Student: How can an antibody grip a surface where lysines and acidic side chains, which are costly to strip of water, surround small nonpolar patches? That is the problem at this site on a CDGSH-type iron-binding zinc finger protein from Chlorophyta.

The target is: MAMSLRASLARVAAQPARVGRRSVVSVQATGVINPSVKKDLDKVVDTIKADEIEGKKGVFCRCWRSAKFPYCDGKHAAHNKETGDNVGPLIIEKP

The starting Fv is: VH: QVQLVESGPALVKPTQTLTLTCSFSGFPLDDFEDGISWIRQPPGKALEWLALIWWFDGKDYSSSLKTRLTISKDTSKSQVVLTMTNMDPVDTATYYCARTRFDFDNDVFFLDLWGRGTLVTVSS VL: QPVLTQPPSASGTPGQRVTISCSGSSSNLDGYYISWYQQVPGTAPKLLIYGDNNRPSGVPDRFSGSKSATSASLAISGLQSEDEADYYCAAIDLSNPGNTVFGGGTKLTVL

Folding the sequences together gives this model.
């Protein structure tokens, strides 16, 4: 489209300030699935036996944002709202 | 019949420790939809959330009061217990326990069932 | 933690529609779900609205909730004398969902 060439030219000319600010907030640019959980370990692995789950259901984090990891604490909601993602917990029902 | 009942009422002196028990019936606190919160309301004033115990025994506390609060549960007795240390006359309030529902389908939390409340008076 | 501001009082006559507002202290409610509680004096609070606009079973459909970027509202249509109560909004911080913050409350008088 001829319009995208003109808009492309205008954006290139007007965008120097955006690049500088992005480098200051590098935390958002990590690109990692796990930003914060147990980062002192080489690998995060949790083992939960079915009979250790209190009650009839276990509800576990799949967003890597829970403050109560590996349990879900609802923080996937904030993640989804901020990023447009659709992550929810893993629910395990006991017999 | 789903209900929650707070222990009390209570008269405590300044500096003493308050212990409140919430007895619940008609639902098991071992389902992910069932947590218990404590909320207080000073006479003529607004509601203030104090603490939550999750079905998996996770706990959350009011940031301003966290050093004074402990919440625990005993599902075999159908009870949740709140302790609050170093009581002061400003802590005089009606204390409620309430069921906290966790609707992960809609990503919402709310307090759908409340006890009748118990008056705690702190005076010398 | 947001500070939720409500008008201290509101009033209406039977049959009227009344709206009670709830606004964040500096801002934007986009990071929160809002719930509403009714408290008849001398009784425990009762849930009216959760998740901004959901009505639990047993709450009359004349109660409704809405939320914009800067405020939330509880609307009561067909006002009845038994609606005279204190009304509290509450916010669930999606970044810290275990914590609930209540507004200061609005005393509704039915004239």
């Amino acid at each position: 489209m001829a319009m995208s060439l003109r808009a492309s030219l205008a954006r290139v000319a007007a965008q120097p300030a955006r690049v500088g600010r992005r480098s200051v907030v590098s935390v958002q640019a990590t690109g990692v699935i796990n930003p914060s959980v147990k980062k002192d370990l080489d690998k995060v692995v949790d083992t939960i036996k079915a009979d250790e789950i209190e009650g009839k259901k276990g509800v576990f984090c799949r967003c890597w944002r829970s403050a109560k990891f590996p349990y879900c604490d609802g923080k996937h909601a904030a993640h989804n709202k901020e990023t447009g993602d659709n992550v929810g917990p893993l629910i395990i029902e006991k017999p | 019949q789903v209900q929650l009942v707070e222990s009390g009422p209570a008269l405590v002196k300044p500096t003493q420790t308050l212990t409140l028990t919430c007895s619940f019936s008609g639902f098991p606190l071992d389902d992910f939809e069932d947590g218990i919160s404590w909320i207080r309301q000073p006479p003529g004033k607004a509601l203030e959330w104090l603490a939550l115990i999750w079905w998996f025994d996770g706990k959350d506390y009011s940031s301003s009061l966290k050093t004074r609060l402990t919440i625990s549960k005993d599902t075999s007795k159908s009870q949740v217990v709140l302790t609050m240390t170093n009581m002061d006359p400003v802590d005089t309030a009606t204390y409620y326990c309430a069921r906290t529902r966790f609707d992960f389908d809609n990503d919402v939390f709310f307090l759908d069932l409340w006890g009748r409340g118990t008056l705690v008076t702190v005076s010398s | 933690q947001p500070v939720l501001t409500q008008p201290p009082s509101a009033s209406g006559t039977p049959g009227q529609r009344v709206t009670i507002s709830c606004s964040g202290s500096s801002s934007n409610l986009d990071g929160y779900y809002i719930s509403w509680y009714q408290q008849v004096p001398g009784t425990a609070p009762k849930l009216l609205i959760y998740g901004d606009n959901n009505r639990p079973s047993g709450v009359p459909d004349r109660f409704s909730g809405s939320k914009s970027a800067t405020s939330a509202s509880l609307a009561i249509s067909g006002l009845q004398s038994e609606d005279e109560a204190d009304y509290y909004c509450a916010a669930i911080d999606l970044s810290n969902p275990g914590n609930t913050v209540f507004g200061g409350g609005t005393k509704l008088t039915v004239l």

Tutor: Polar groups need partners, and nonpolar ones need cover. Every structure and binding outcome here comes from prediction, with nothing measured. Numbering is sequential along each chain; binder residues carry VH or VL, and all others are the target's. Each design is built on, and compared with, the best so far, called the reference.

Student: What does VL L94Q do?

Tutor: It is expected to hurt. The leucine rests against helical A78, while the glutamine design has no reliable pose. A polar amide is probably a poorer neighbour for alanine's methyl group.

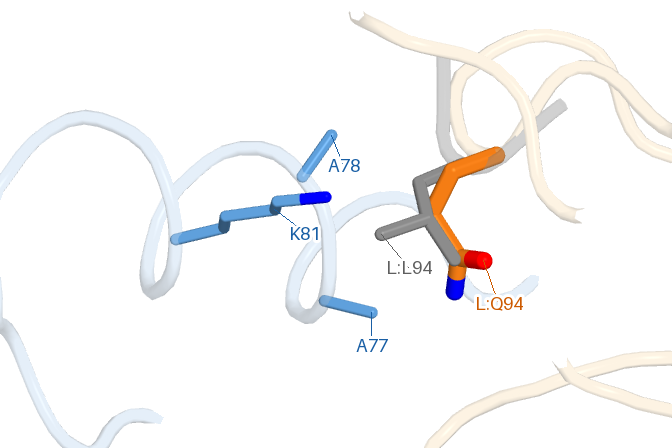
VL L94Q is shown near A77, A78 and K81, with the old side chain gray, the new one orange and target residues blue. Each close-up shows one of several predicted models, with close polar atoms joined by dashes; the text follows the consensus of the predictions, so the two can differ.

Student: And VL G31F?

Tutor: That is predicted to be advantageous, and it becomes the reference. Glycine only grazes K81, whereas phenylalanine lies against K81 and E82, plausibly using the hydrocarbon stems beneath their charges. Elsewhere, VH F102 gains contact with G74, and VH D30 loses its backbone hydrogen bond to K56.

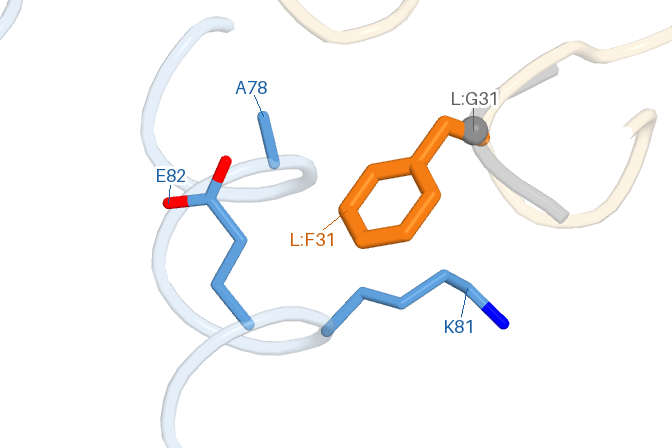
VL G31F is shown with A78, K81 and E82.

Student: What about VH W54Y/G58S, in CDR-H2?

Tutor: The pair is predicted to be tolerated, with about no change, so it is not kept. Tyrosine contacts K68 where tryptophan contacts D73, and serine adds a hydrogen bond to K68. More packing appears nearby, but these gains bring no clear benefit.

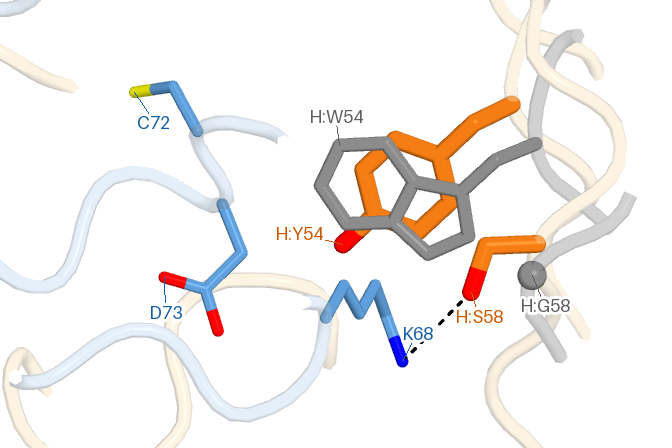
VH W54Y/G58S is shown with K68, C72 and D73.

Student: How does VH D60F/F109I fare with VL L94F?

Tutor: It is predicted to be severely damaging. In the reference, VH D60 forms a salt bridge with K68, VH F109 meets D73, and VL L94 meets A78. Losing the charge pair could be costly, but the new arrangement is uncertain and no edit can be singled out.

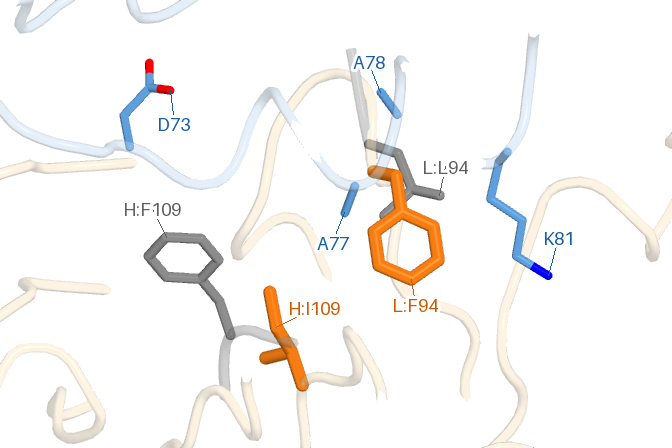
VL L94F and VH F109I are shown with D73, A77, A78 and K81.

Student: Suppose VH F56L/F109Y comes with VL S95D?

Tutor: Together they are expected to hurt badly. Beforehand, VH F56 lies against K68 and Y71, VH F109 contacts D73, and VL S95 skims K75 and A78. Afterwards the binder cannot be placed reliably. A lost ring, an added hydroxyl or a new charge might each contribute.

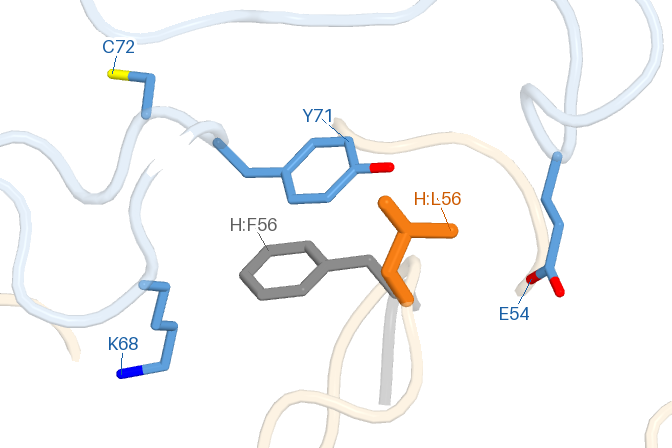
VH F56L is shown with E54, K68, Y71 and C72.

Student: What of VH D107Y with VL F31L?

Tutor: This design is predicted to destabilize the complex greatly. It removes an aspartate that hydrogen-bonds to H76 and touches A77, along with the ring covering K81 and E82. Both holds on the helix may suffer, though there is no dependable pose to show how.

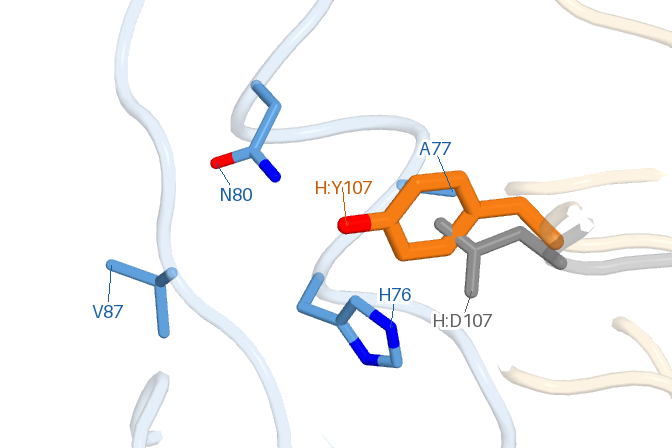
VH D107Y is shown with H76, A77, N80 and V87.

Student: And VH F56Q with VL S95W/N96A?

Tutor: These edits are expected to help, and all carry forward. Where serine makes only glancing contact, VL W95 spreads across R65, K75, A78 and H79; an indole generally suits such basic neighbours. VH Q56 keeps contact with Y71 and trades K68 for E54, while VL A96 gives up a faint touch on K75. The tryptophan is a tempting explanation, but its share is not isolated.

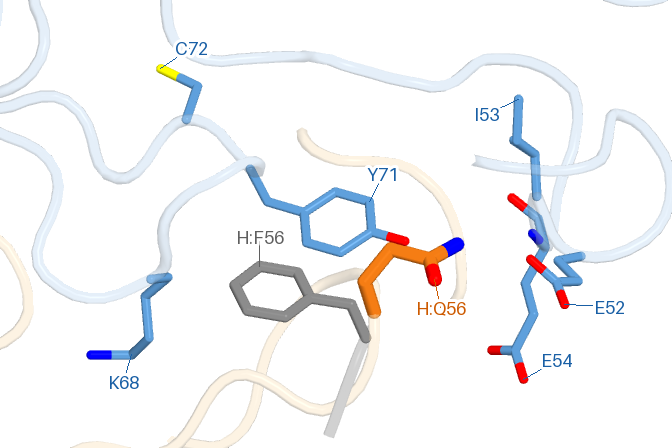
VH F56Q is shown with E52, I53, E54, K68, Y71 and C72.

Student: What happens with VH F32H plus VL P97L?

Tutor: The prediction is that they are very damaging. VH F32 covers V59 and C72, but histidine retains only V59. VL P97 fits against G74 and K75, but leucine retains only G74. VL K67 also ends up near the like charge of K81. Thinner packing and repulsion may both matter.

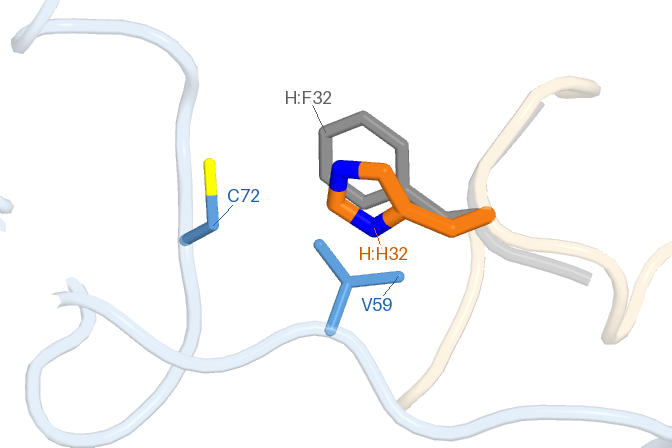
VH F32H is shown with V59 and C72.

Student: What about VH F32V alone?

Tutor: It is predicted to destabilize the complex. Valine touches K57 and V59 but misses C72. VH W55 picks up C72, while losing G58 and Y71. Since neither replacement reaches C72, the phenyl ring seems better shaped for this nonpolar patch.

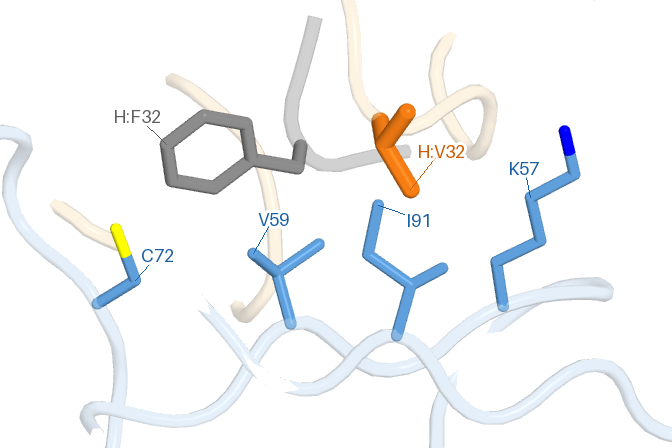
VH F32V is shown with K57, V59, C72 and I91.

Student: How does VH N106Y, in CDR-H3, turn out?

Tutor: It is predicted to stabilize the complex and joins the reference. Neither residue has a lasting contact with the target. VH Q56 gains a hydrogen bond to the E52 backbone, while VH D31 loses one to the K56 backbone and VH D107 leaves A77. The contacts do not explain this gain.

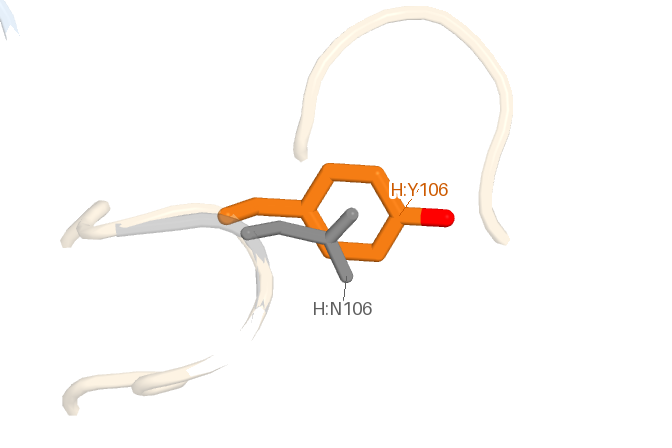
VH N106Y is shown with no target residue close enough to draw.

Student: And VH W55S?

Tutor: That edit is expected to hurt a great deal. Tryptophan spans I53, G58, V59 and Y71 and hydrogen-bonds to the E54 backbone; serine merely brushes E54. Neighbouring VH Q56 also loses its hydrogen bonds to E52 and Y71. The indole probably both covers nonpolar surface and steadies the loop.

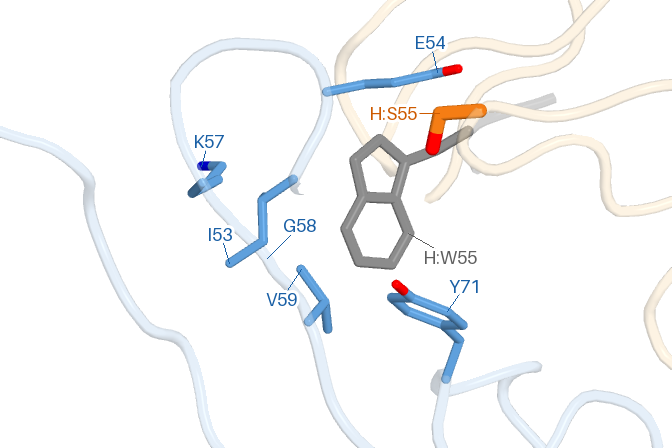
VH W55S is shown with I53, E54, K57, G58, V59 and Y71.

Student: What does VH D57I do in that loop?

Tutor: It is predicted to be damaging. Aspartate hardly reaches E54, while isoleucine contacts K68, Y71 and D73. However, VH W54 loses K68, and VH W55 loses G58 and V59. The new packing appears to come at the expense of more useful contacts.

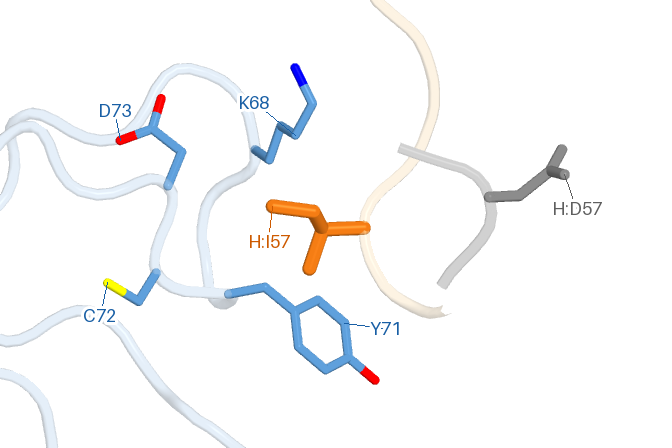
VH D57I is shown with K68, Y71, C72 and D73, with the old binder laid onto the new pose.

Student: What about VL P97G, in CDR-L3?

Tutor: Glycine there is expected to hurt. Proline sits against G74 and K75, whereas glycine only skirts D73 and K75, and VH D107 and VL F31 lose some helix packing. Proline's ring may supply both a close fit and a restrained backbone, a combination that leucine also lacks.

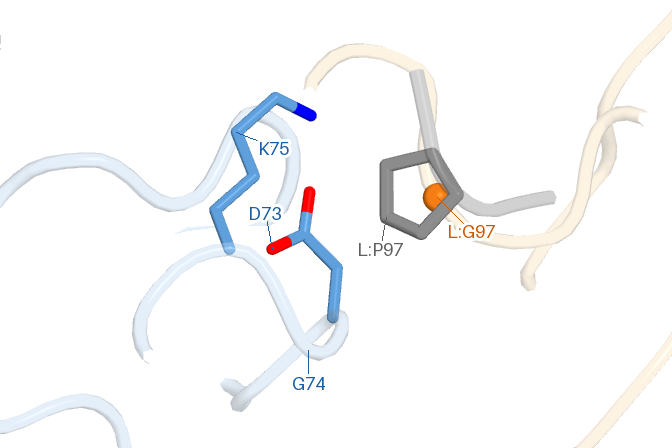
VL P97G is shown with D73, G74 and K75.

Student: And VH W54E/Q56R together with VL L94V?

Tutor: Strong destabilization is predicted, with no trustworthy pose. In the reference, VH W54 contacts K68 and D73, VH Q56 hydrogen-bonds to Y71 and the backbones of E52 and E54, and VL L94 covers A77 and A78. Glutamate might repel D73, arginine might disrupt those bonds, and valine might fall short, but the effects cannot be separated.

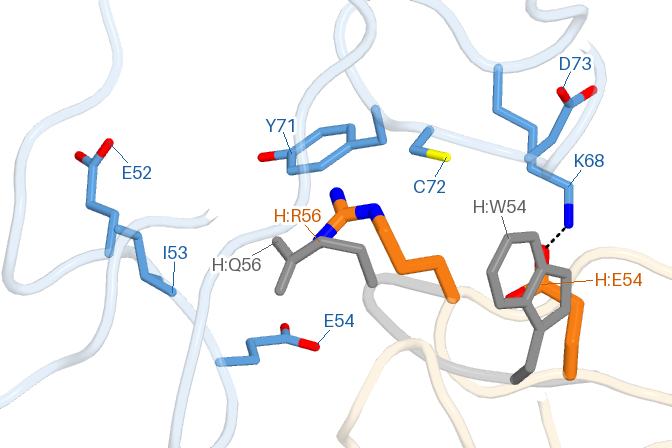
VH W54E/Q56R is shown with E52, I53, E54, K68, Y71, C72 and D73.

Student: How does VL F31Q fare?

Tutor: It is predicted to be highly damaging. Phenylalanine covers A78, K81 and E82; glutamine holds no stable contact, and VL K67 comes close to K81. Taken with the gain over glycine, this suggests that the helix favors a broad nonpolar face despite its charges.

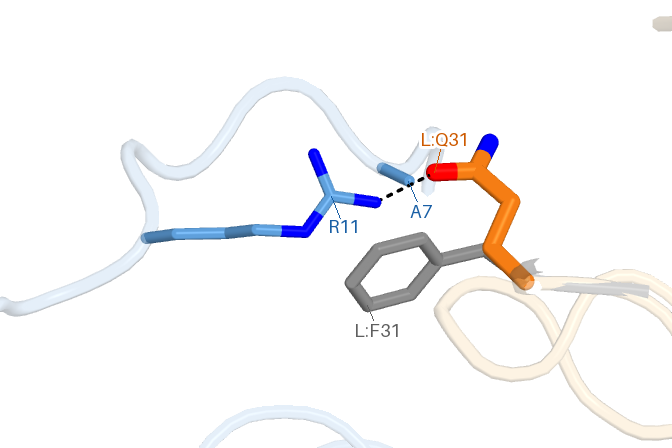
VL F31Q is shown with A7 and R11, with the old binder laid onto the new pose.

Student: What does VH W54Y/D57H give?

Tutor: It is predicted to be advantageous and becomes the reference. Tyrosine keeps K68 and releases D73. Histidine hydrogen-bonds to E54, which aspartate scarcely touches, and VH W55 adds packing against E54. Replacing an acid near E54 with a hydrogen-bond donor makes chemical sense. The neutral result for VH W54Y/G58S also points toward histidine, but that design has a different background, so the credit stays with the pair.

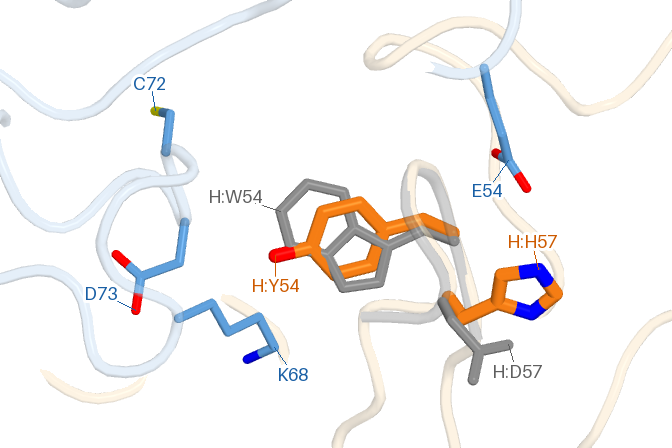
VH W54Y/D57H is shown with E54, K68, C72 and D73.

Student: Which design is best overall?

Tutor: This one, which is predicted to be far more favorable than the start and has a confidently modelled interface. It carries VH W54Y/F56Q/D57H/N106Y and VL G31F/S95W/N96A.

Its sequence is: VH: QVQLVESGPALVKPTQTLTLTCSFSGFPLDDFEDGISWIRQPPGKALEWLALIYWQHGKDYSSSLKTRLTISKDTSKSQVVLTMTNMDPVDTATYYCARTRFDFDYDVFFLDLWGRGTLVTVSS VL: QPVLTQPPSASGTPGQRVTISCSGSSSNLDFYYISWYQQVPGTAPKLLIYGDNNRPSGVPDRFSGSKSATSASLAISGLQSEDEADYYCAAIDLWAPGNTVFGGGTKLTVL

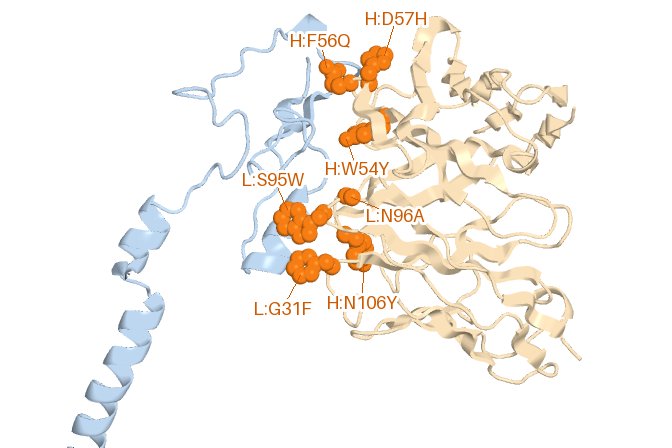
The whole final complex is shown with the target pale blue, the binder pale orange and side chains that differ from the start as orange spheres.

Student: So what does this target want from a binder?

Tutor: The predictions favor large rings over its nonpolar patches and side-chain stems. Single edits support VH W55 across I53, V59 and Y71, VH F32 on V59 and C72, and VL F31 on the helix at A78, K81 and E82. They also support nonpolar VL L94 beside A78, rigid VL P97 at G74 and K75, and, for unclear reasons, VH Y106.

Combined edits give less direct support for VL W95 among the basic residues and for well-matched polar partners: VH Q56 for exposed backbone, VH H57 for E54, VH D60 for K68 and VH D107 for H76. The predictions argue against shrinking the key rings, putting polar groups in place of nonpolar contacts, loosening the proline position, or adding hydrophobic bulk that displaces its neighbours.